Mutating a minibinder against a bacterial dinitrogenase iron-molybdenum cofactor protein

The binder covers a patch of the bacterial dinitrogenase iron-molybdenum cofactor protein where a helix lies beside several strands and loops. Nonpolar side chains fill the middle of this surface, with polar and charged groups around them. All structures and binding effects described here come from computation rather than measurement.

Target sequence: MKVAFAIEAGDGLNAQVCPNFGRAPRFLIVDSKDNSTEVLENKAAQEAHGAGTGAAAMISKHGVQAIVAGRFGPKAFDALSAAEIAMYEAPADQTVKTVLVQIQAGTLKKL

Starting binder sequence: SREEAEALREFRLRVTMAIIVFHHDMKEGKISPAFLERAAEELKKLLEEFEKASPGEYPRLKEEYKRLMEEFEKEAAEQSQ

Folding the sequences together gives this model.
């Protein structure tokens, strides 16, 4: 199972969640099969248009089941929903680790 | 059913995320490898039980998950001191 986090700069699970999914500079992908992490640069963030749909396509291609960000724009929401990727909203000032704790506790807002 | 599949996917996500957090804590030296192995085994057993359960059992299994996580978190805090 793979979960992606829209992140600002930072190391692994200590990275901070980014407020905007489509404009996030990077994604952290956590894979439960081997407890590995992978950092993905978000090339779509630099597009004048379609950053949200571009980011969604990139995340979908990596086989992600869930994505965390501060918020999702309507086009990103539609694209992620069509890909059957669960969306979680987290306060942007929280680390990936803090958000993981909230997911396992069942307290994170799911869209 | 669709509802059962969604409930299982959600519970699997929660168990998976708990194990990832414990693994991260073990790598940082906050808990022992033995603790991680025991916690992961117990959580995986609970997930297997959830996979076989009917929806009427879900509230009981979710409560057992909560109790188990509370015990693990208490024990982990004791190891960190």
């Amino acid at each position: 199972m793979k979960v992606a986090f829209a992140i600002e700069a930072g190391d692994g699970l200590n990275a901070q969640v980014c407020p905007n999914f489509g404009r996030a500079p990077r994604f952290l992908i956590v894979d439960s099969k081997d407890n590995s992490t992978e950092v993905l640069e978000n090339k779509a963030a630099q597009e004048a248009h379609g950053a949200g749909t571009g980011a969604a396509a990139m995340i979908s291609k990596h086989g992600v089941q869930a994505i965390v960000a501060g918020r999702f724009g309507p086009k990103a929401f539609d694209a992620l929903s069509a890909a059957e990727i669960a969306m979680y909203e987290a306060p942007a000032d929280q680390t990936v680790k803090t958000v993981l704790v909230q997911i396992q506790a069942g307290t994170l807002k799911k869209l | 059913s669709r509802e059962e599949a969604e409930a299982l996917r959600e519970f699997r996500l929660r168990v998976t995320m708990a194990i990832i957090v414990f693994h991260h804590d073990m790598k940082e030296g906050k808990i022992s490898p033995a603790f991680l192995e025991r916690a992961a085994e117990e959580l995986k057993k609970l997930l297997e039980e959830f996979e076989k359960a009917s929806p009427g059992e879900y509230p009981r299994l979710k409560e057992e998950y909560k109790r188990l996580m509370e015990e693990f978190e208490k024990e982990a805090a004791e190891q960190s001191q």

The binder has 81 residues, and its first helix supplies most of the interface. Along that helix, Leu13, Met17, Ile20 and Val21 face a nonpolar stretch of the target that includes Met1, Val3, Val30, Tyr88, Leu100 and Ile103. Each mutant is made from, and compared with, the reference, meaning the best design so far. Mutations always refer to the binder.

Problem. Is Ile20Val a predicted gain or loss for binding?

Solution. Seemingly a large gain. In the first helix, isoleucine and valine both rest against target Val30 and Ser32, so the visible changes lie elsewhere. Binder Glu73 gains a hydrogen bond to target Gln104, while binder Tyr65 loses its bond to that side chain and binder Thr16 leaves target Met1. Removing one carbon may let the helix settle more comfortably, though the contacts alone do not account for so large an effect. This mutant becomes the reference.

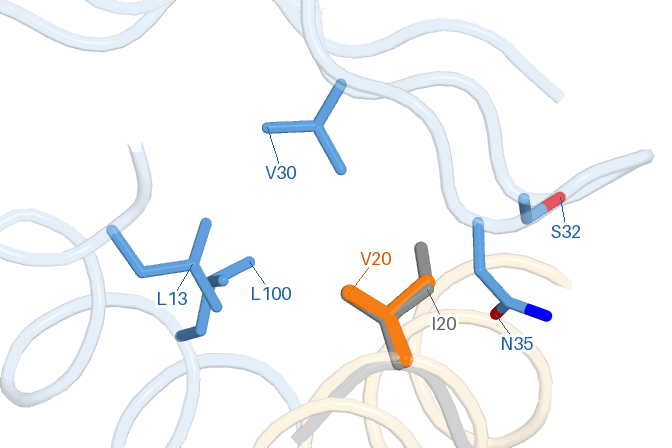
Ile20Val near target Val30, Ser32 and Asn35, with the old side chain in gray, the new one in orange and target residues in blue. Throughout, dashed lines are the polar contacts of just the one model drawn; the description keeps to bonds found in a majority of the models.

Problem. Assume Thr16Gln is introduced. Is binding predicted to drop?

Solution. No, it is predicted to stay about level. Thr16, in the first helix, leans on target Ser32. Glutamine keeps that contact and adds a hydrogen bond to the serine. An exposed hydrogen bond often just replaces one made with water, which may be why it brings no clear benefit. The reference keeps Thr16.

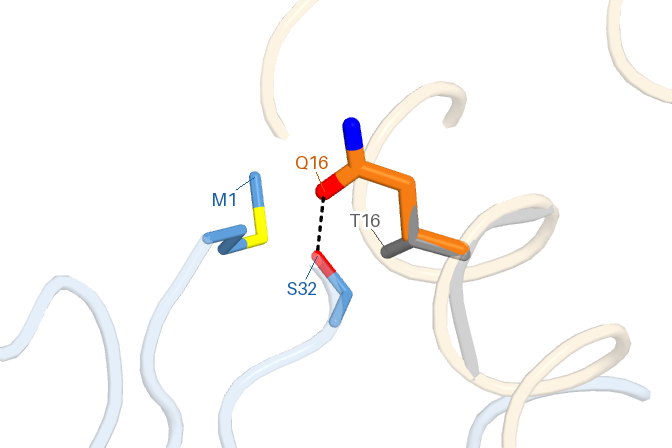
Thr16Gln beside target Met1 and Ser32.

Problem. Classify the predicted effect of Val21Arg on binding as increased, decreased or unchanged.

Solution. Essentially unchanged. Val21 touches Leu100 on the target's helix. Arginine also reaches target Lys97 and Val101 and hydrogen-bonds to Gln104, while binder Met17 and Val20 pick up target Val30 and Asn35, respectively. The added contacts may be offset by the cost of immobilizing a long side chain and bringing its positive charge near a lysine. Val21 stays.

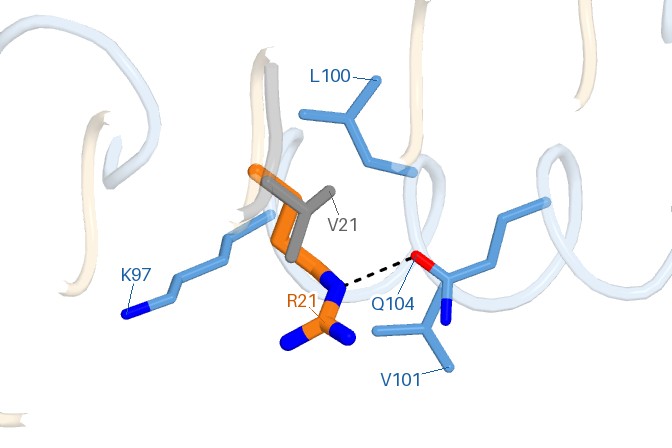
Val21Arg among target Lys97, Leu100, Val101 and Gln104.

Problem. Does Arg9Ala sacrifice predicted binding strength?

Solution. No, predicted strength is roughly preserved. Arg9, early in the first helix, hydrogen-bonds to the backbone of target Gln65 and Glu84, both in loops. Alanine only grazes target Met1, and the salt bridge from binder Glu6 to target Lys110 also disappears. These peripheral polar links apparently contribute little overall, or alanine's preference for helices compensates. With no gain, Arg9 is retained.

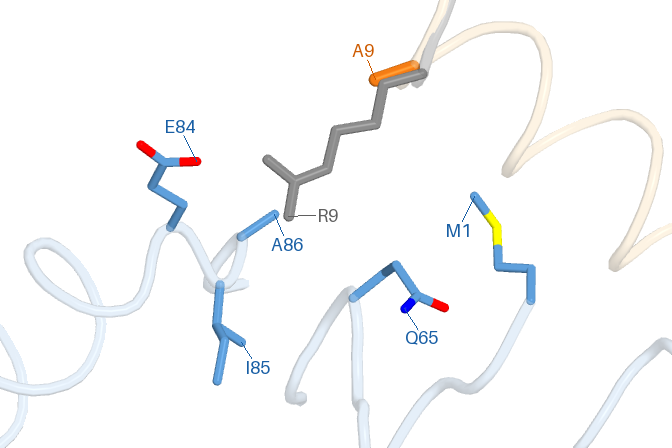
Arg9Ala near target Met1, Gln65 and Glu84.

Problem. True or false: His23Tyr is predicted to bind less tightly than the reference.

Solution. False; it is predicted to bind more tightly. Both rings lie against Asn35, on a target strand. With tyrosine present, binder Val20 also reaches Asn35, and binder His24 gives up contact with target Lys97 while forming a hydrogen bond to the Asn35 backbone. The larger ring plausibly helps seat this part of the helix against the strand. The reference is now Ile20Val + His23Tyr.

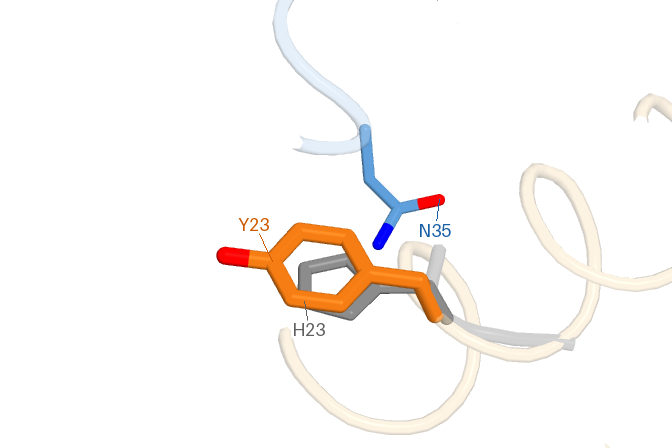
His23Tyr beside target Asn35.

Problem. Would you expect Leu46Val to be a gain or a loss for binding?

Solution. A large loss is predicted. Leu46 sits in the second helix and has no lasting contact with the target, yet the mutant cannot be placed on the target with confidence. Valine is shorter and less suited to helices, so it may disturb the binder's own fold. Leu46 is kept.

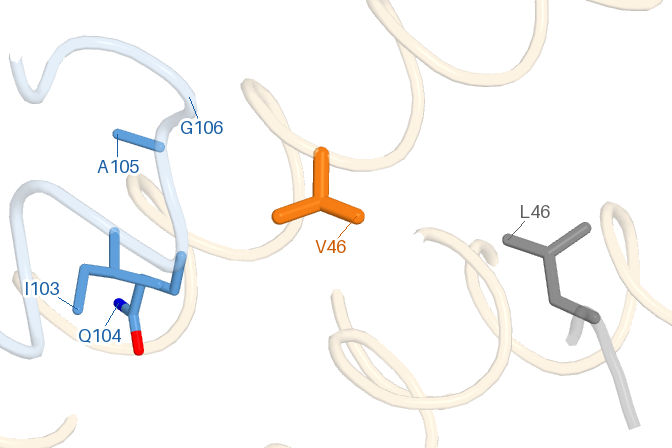
Leu46Val, with the mutant laid onto the reference's pose, shown with target Ile103, Gln104, Ala105 and Gly106.

Problem. Suppose Leu8Val is made. Is binding predicted to drop?

Solution. Yes, it is predicted to drop sharply. Leu8 belongs to the first helix but does not regularly touch the target, and the valine mutant has no reliable bound arrangement. No lost contact at this position explains that. A side chain that branches next to the backbone may unsettle the helix that carries the interface. The mutation is dropped.

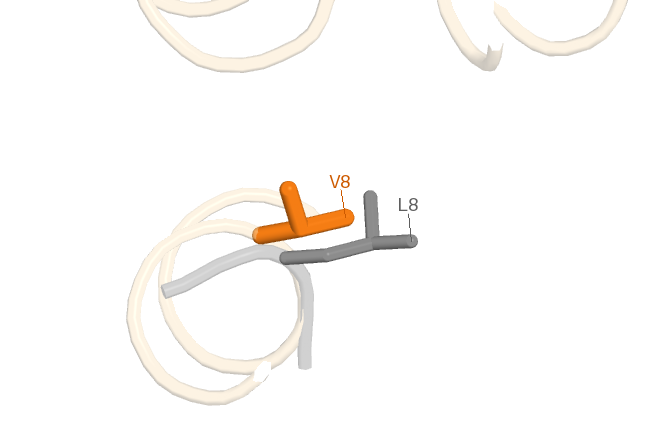
Leu8Val, with no target residue close enough to be drawn.

Problem. Is predicted binding increased, decreased or unchanged by Ala18Val?

Solution. Greatly decreased. Ala18, midway along the first helix, sits against target Gln104, and valine does too. However, binder Arg14 loses its hydrogen bond to the backbone of target Ala105, and binder Glu73 loses its bond to Gln104. The likely reading is that space is tight here and the added methyl groups push the partners apart. Alanine remains.

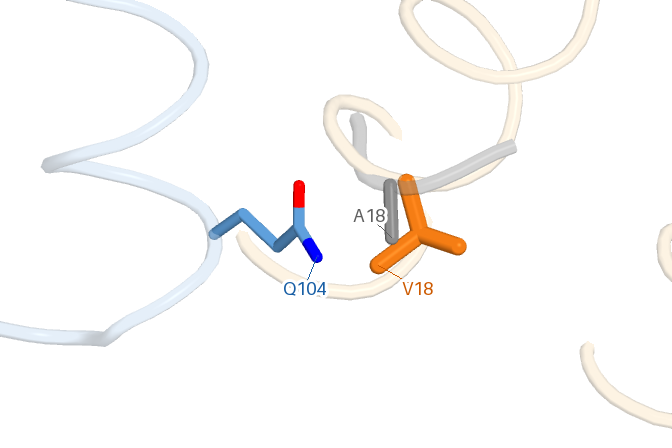
Ala18Val beside target Gln104.

Problem. Does Glu73Met give up binding strength in the prediction?

Solution. No, predicted strength is about the same. Glu73 reaches from the third helix to hydrogen-bond with target Gln104, whereas methionine merely brushes that residue. The bond seems dispensable, which suggests that it alone explains neither the effect of Ile20Val nor that of Ala18Val. The reference is unchanged.

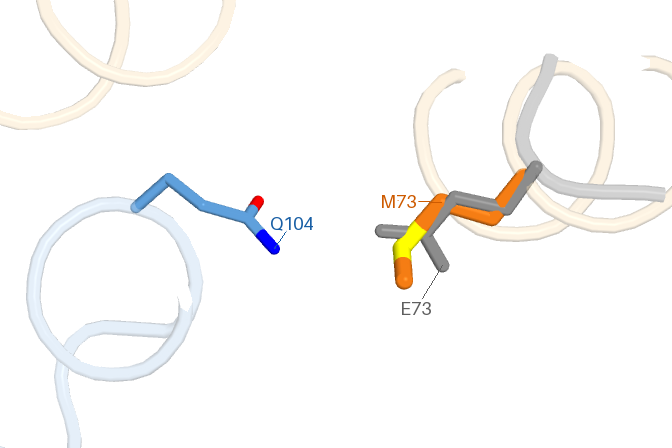
Glu73Met beside target Gln104.

Problem. True or false: Phe72Leu has weaker predicted binding than the reference.

Solution. True, and by a wide margin. Neither side chain at this third-helix position makes a persistent contact with the target, so the interface offers no direct explanation. The aromatic ring may fill space between the binder's helices that leucine cannot. Phe72 stays.

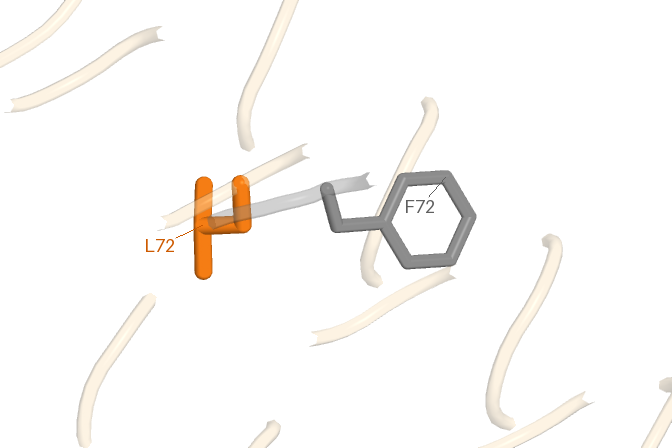
Phe72Leu, with no target residue near enough to show.

Problem. Is Met17Ile a gain or a loss for modelled binding?

Solution. Seemingly a loss. Met17 extends from the first helix to target Val3, Leu100 and Ile103. Isoleucine keeps the helical residues Leu100 and Ile103 but no longer reaches Val3 on the strand. Binder Thr16 also loses target Ser32, and binder Val20 loses target Asn35. Methionine's long, unbranched chain appears to fit this recess better than an equally nonpolar but stubbier one. Met17 is retained.

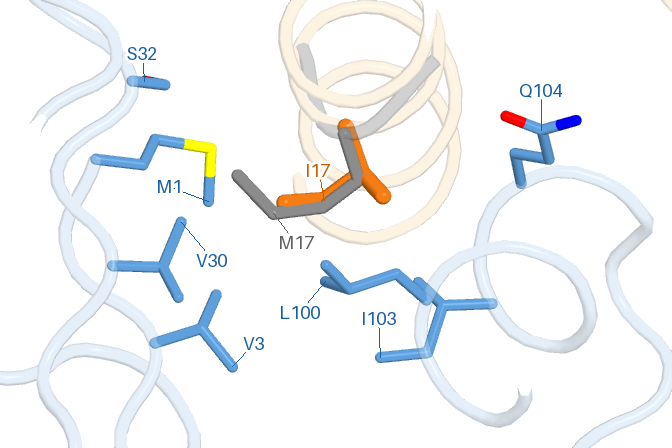
Met17Ile among target residues including Val3, Leu100 and Ile103.

Problem. Assume Lys66Asn is introduced. Is binding expected to fall?

Solution. No, it is expected to hold about level. Neither lysine nor asparagine at this third-helix position engages the target consistently. The site probably faces solvent, where either polar side chain is comfortable. The reference keeps Lys66.

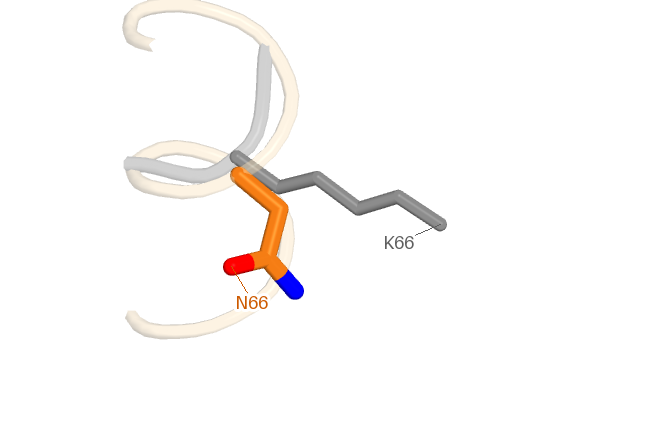
Lys66Asn, with no target residue close enough to appear.

Problem. Classify predicted binding after Val21Tyr as increased, decreased or unchanged.

Solution. Strongly decreased. Valine nestles against target Leu100, but with tyrosine the prediction finds no dependable way for the proteins to meet. Size alone is an unlikely cause, since arginine is tolerated here. Arginine can bend along the target's helix, whereas a broad, rigid ring may have nowhere to go. Val21 remains.

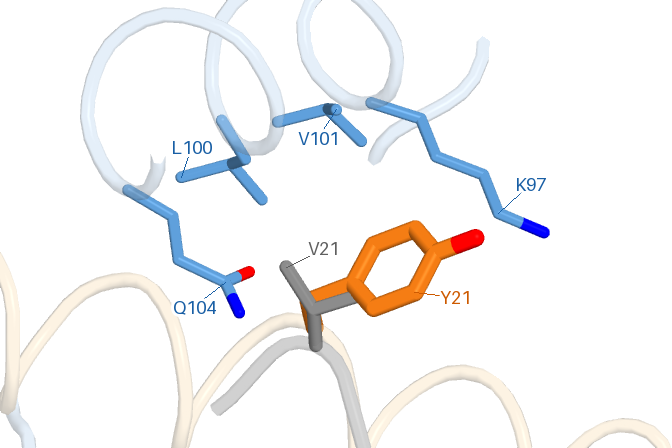
Val21Tyr near target Lys97, Leu100, Val101 and Gln104.

Problem. Does Leu13His cost the binder any predicted strength?

Solution. Yes, a great deal of predicted strength is lost. Binder Leu13 fits among target Met1, Tyr88 and Ile103, and the histidine mutant's position on the target is uncertain. Burying a polar ring among these largely nonpolar side chains would probably leave its nitrogens short of hydrogen-bond partners. Leucine is kept.

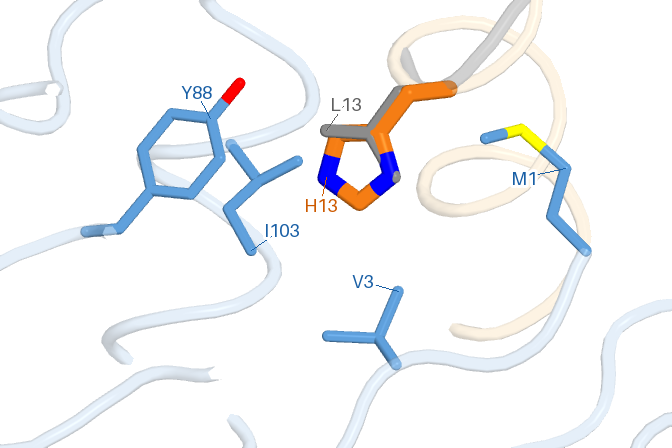
Leu13His, with the mutant laid onto the reference's pose, among target Met1, Val3, Tyr88 and Ile103.

Problem. True or false: Glu28Lys is modelled to bind less tightly than the reference.

Solution. True, it is modelled to bind less tightly. Glu28, at the end of the first helix, makes only glancing contact with target Lys97; the new lysine instead skims target Asn14. Charges act at a distance, and the binder's Lys30 already lies near Lys97, so the reversal plausibly turns a mild attraction into further repulsion. Glu28 stays.

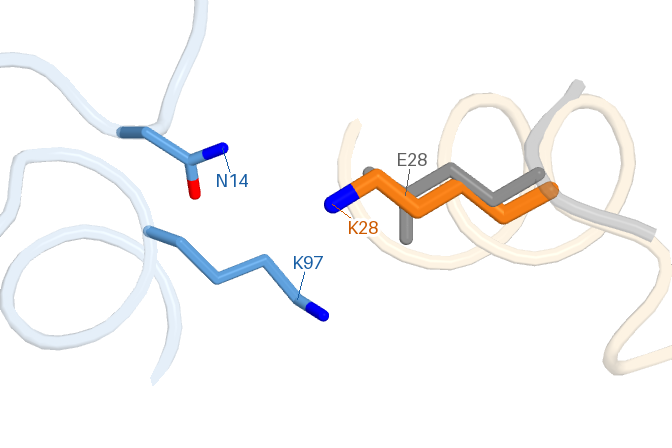
Glu28Lys near target Asn14 and Lys97.

Problem. In your view, is Thr16Ile a predicted gain or loss for binding?

Solution. Seemingly a large loss. Isoleucine keeps threonine's contact with target Ser32 and adds Met1, but binder Val20 loses target Asn35. Since glutamine is tolerated here, the position may need a polar group next to the serine, or may lack room for a bulkier branched side chain. The reference retains Thr16.

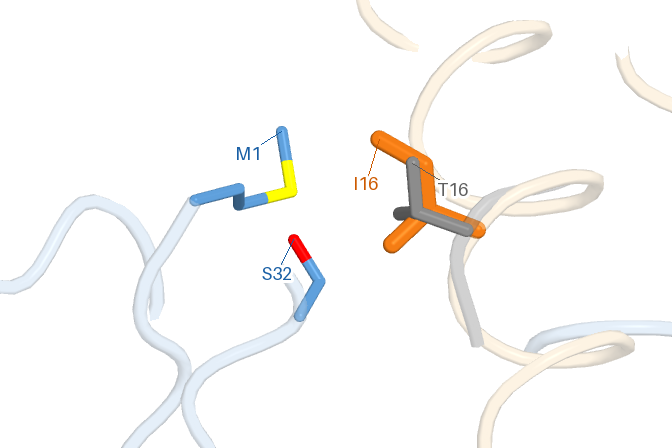
Thr16Ile beside target Met1 and Ser32.

Problem. Suppose Phe11Met is made. Is binding predicted to drop?

Solution. No, it is predicted to stay about level. Neither residue at this first-helix position maintains contact with the target. Methionine presumably serves about as well as phenylalanine in whatever nonpolar role the site has within the binder. The mutation is not carried forward.

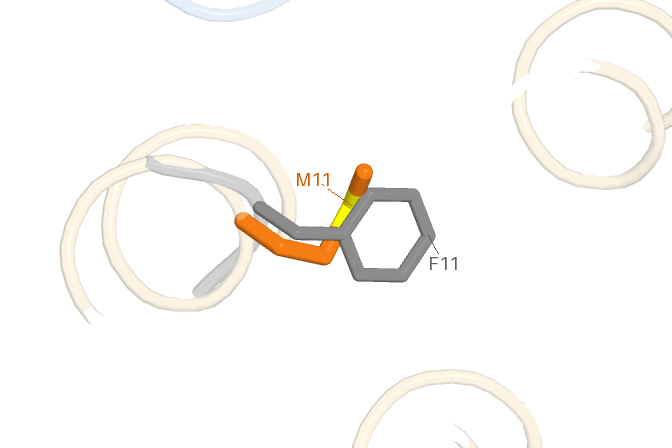
Phe11Met, with no target residue within drawing range.

The best design overall is Ile20Val + His23Tyr. Its predicted binding is far better than that of the starting binder, and its interface is modelled with confidence.

Final binder sequence: SREEAEALREFRLRVTMAIVVFYHDMKEGKISPAFLERAAEELKKLLEEFEKASPGEYPRLKEEYKRLMEEFEKEAAEQSQ

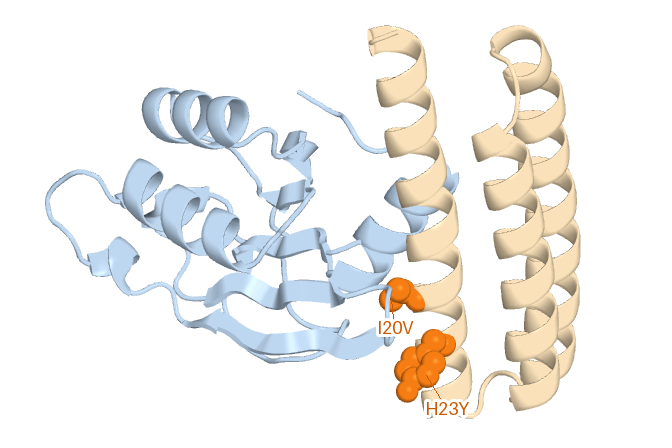
The final complex, with the target in pale blue, the binder in pale orange and the side chains changed by Ile20Val + His23Tyr as orange spheres.

For this target, the predictions favor a helix whose nonpolar side chains closely match the surface. Binder position 13 suits leucine against target Met1, Tyr88 and Ile103, and position 17 suits a methionine long enough to reach target Val3. Compact residues do well nearby: alanine at 18 against target Gln104, valine at 20 against target Val30 and Ser32, and valine at 21 against target Leu100, where flexible arginine is also accepted. Toward the edge, the predictions favor a polar residue at 16, tyrosine at 23 beside target Asn35, and glutamate over lysine at 28 near target Lys97. The hydrogen bonds from binder Arg9 and Glu73 each appear optional.

The predictions argue against a polar ring at binder position 13, a rigid aromatic at 21, isoleucine at 16 or 17, and extra bulk at 18. They also favor preserving binder Leu8, Leu46 and Phe72, which probably support the interface from within the fold.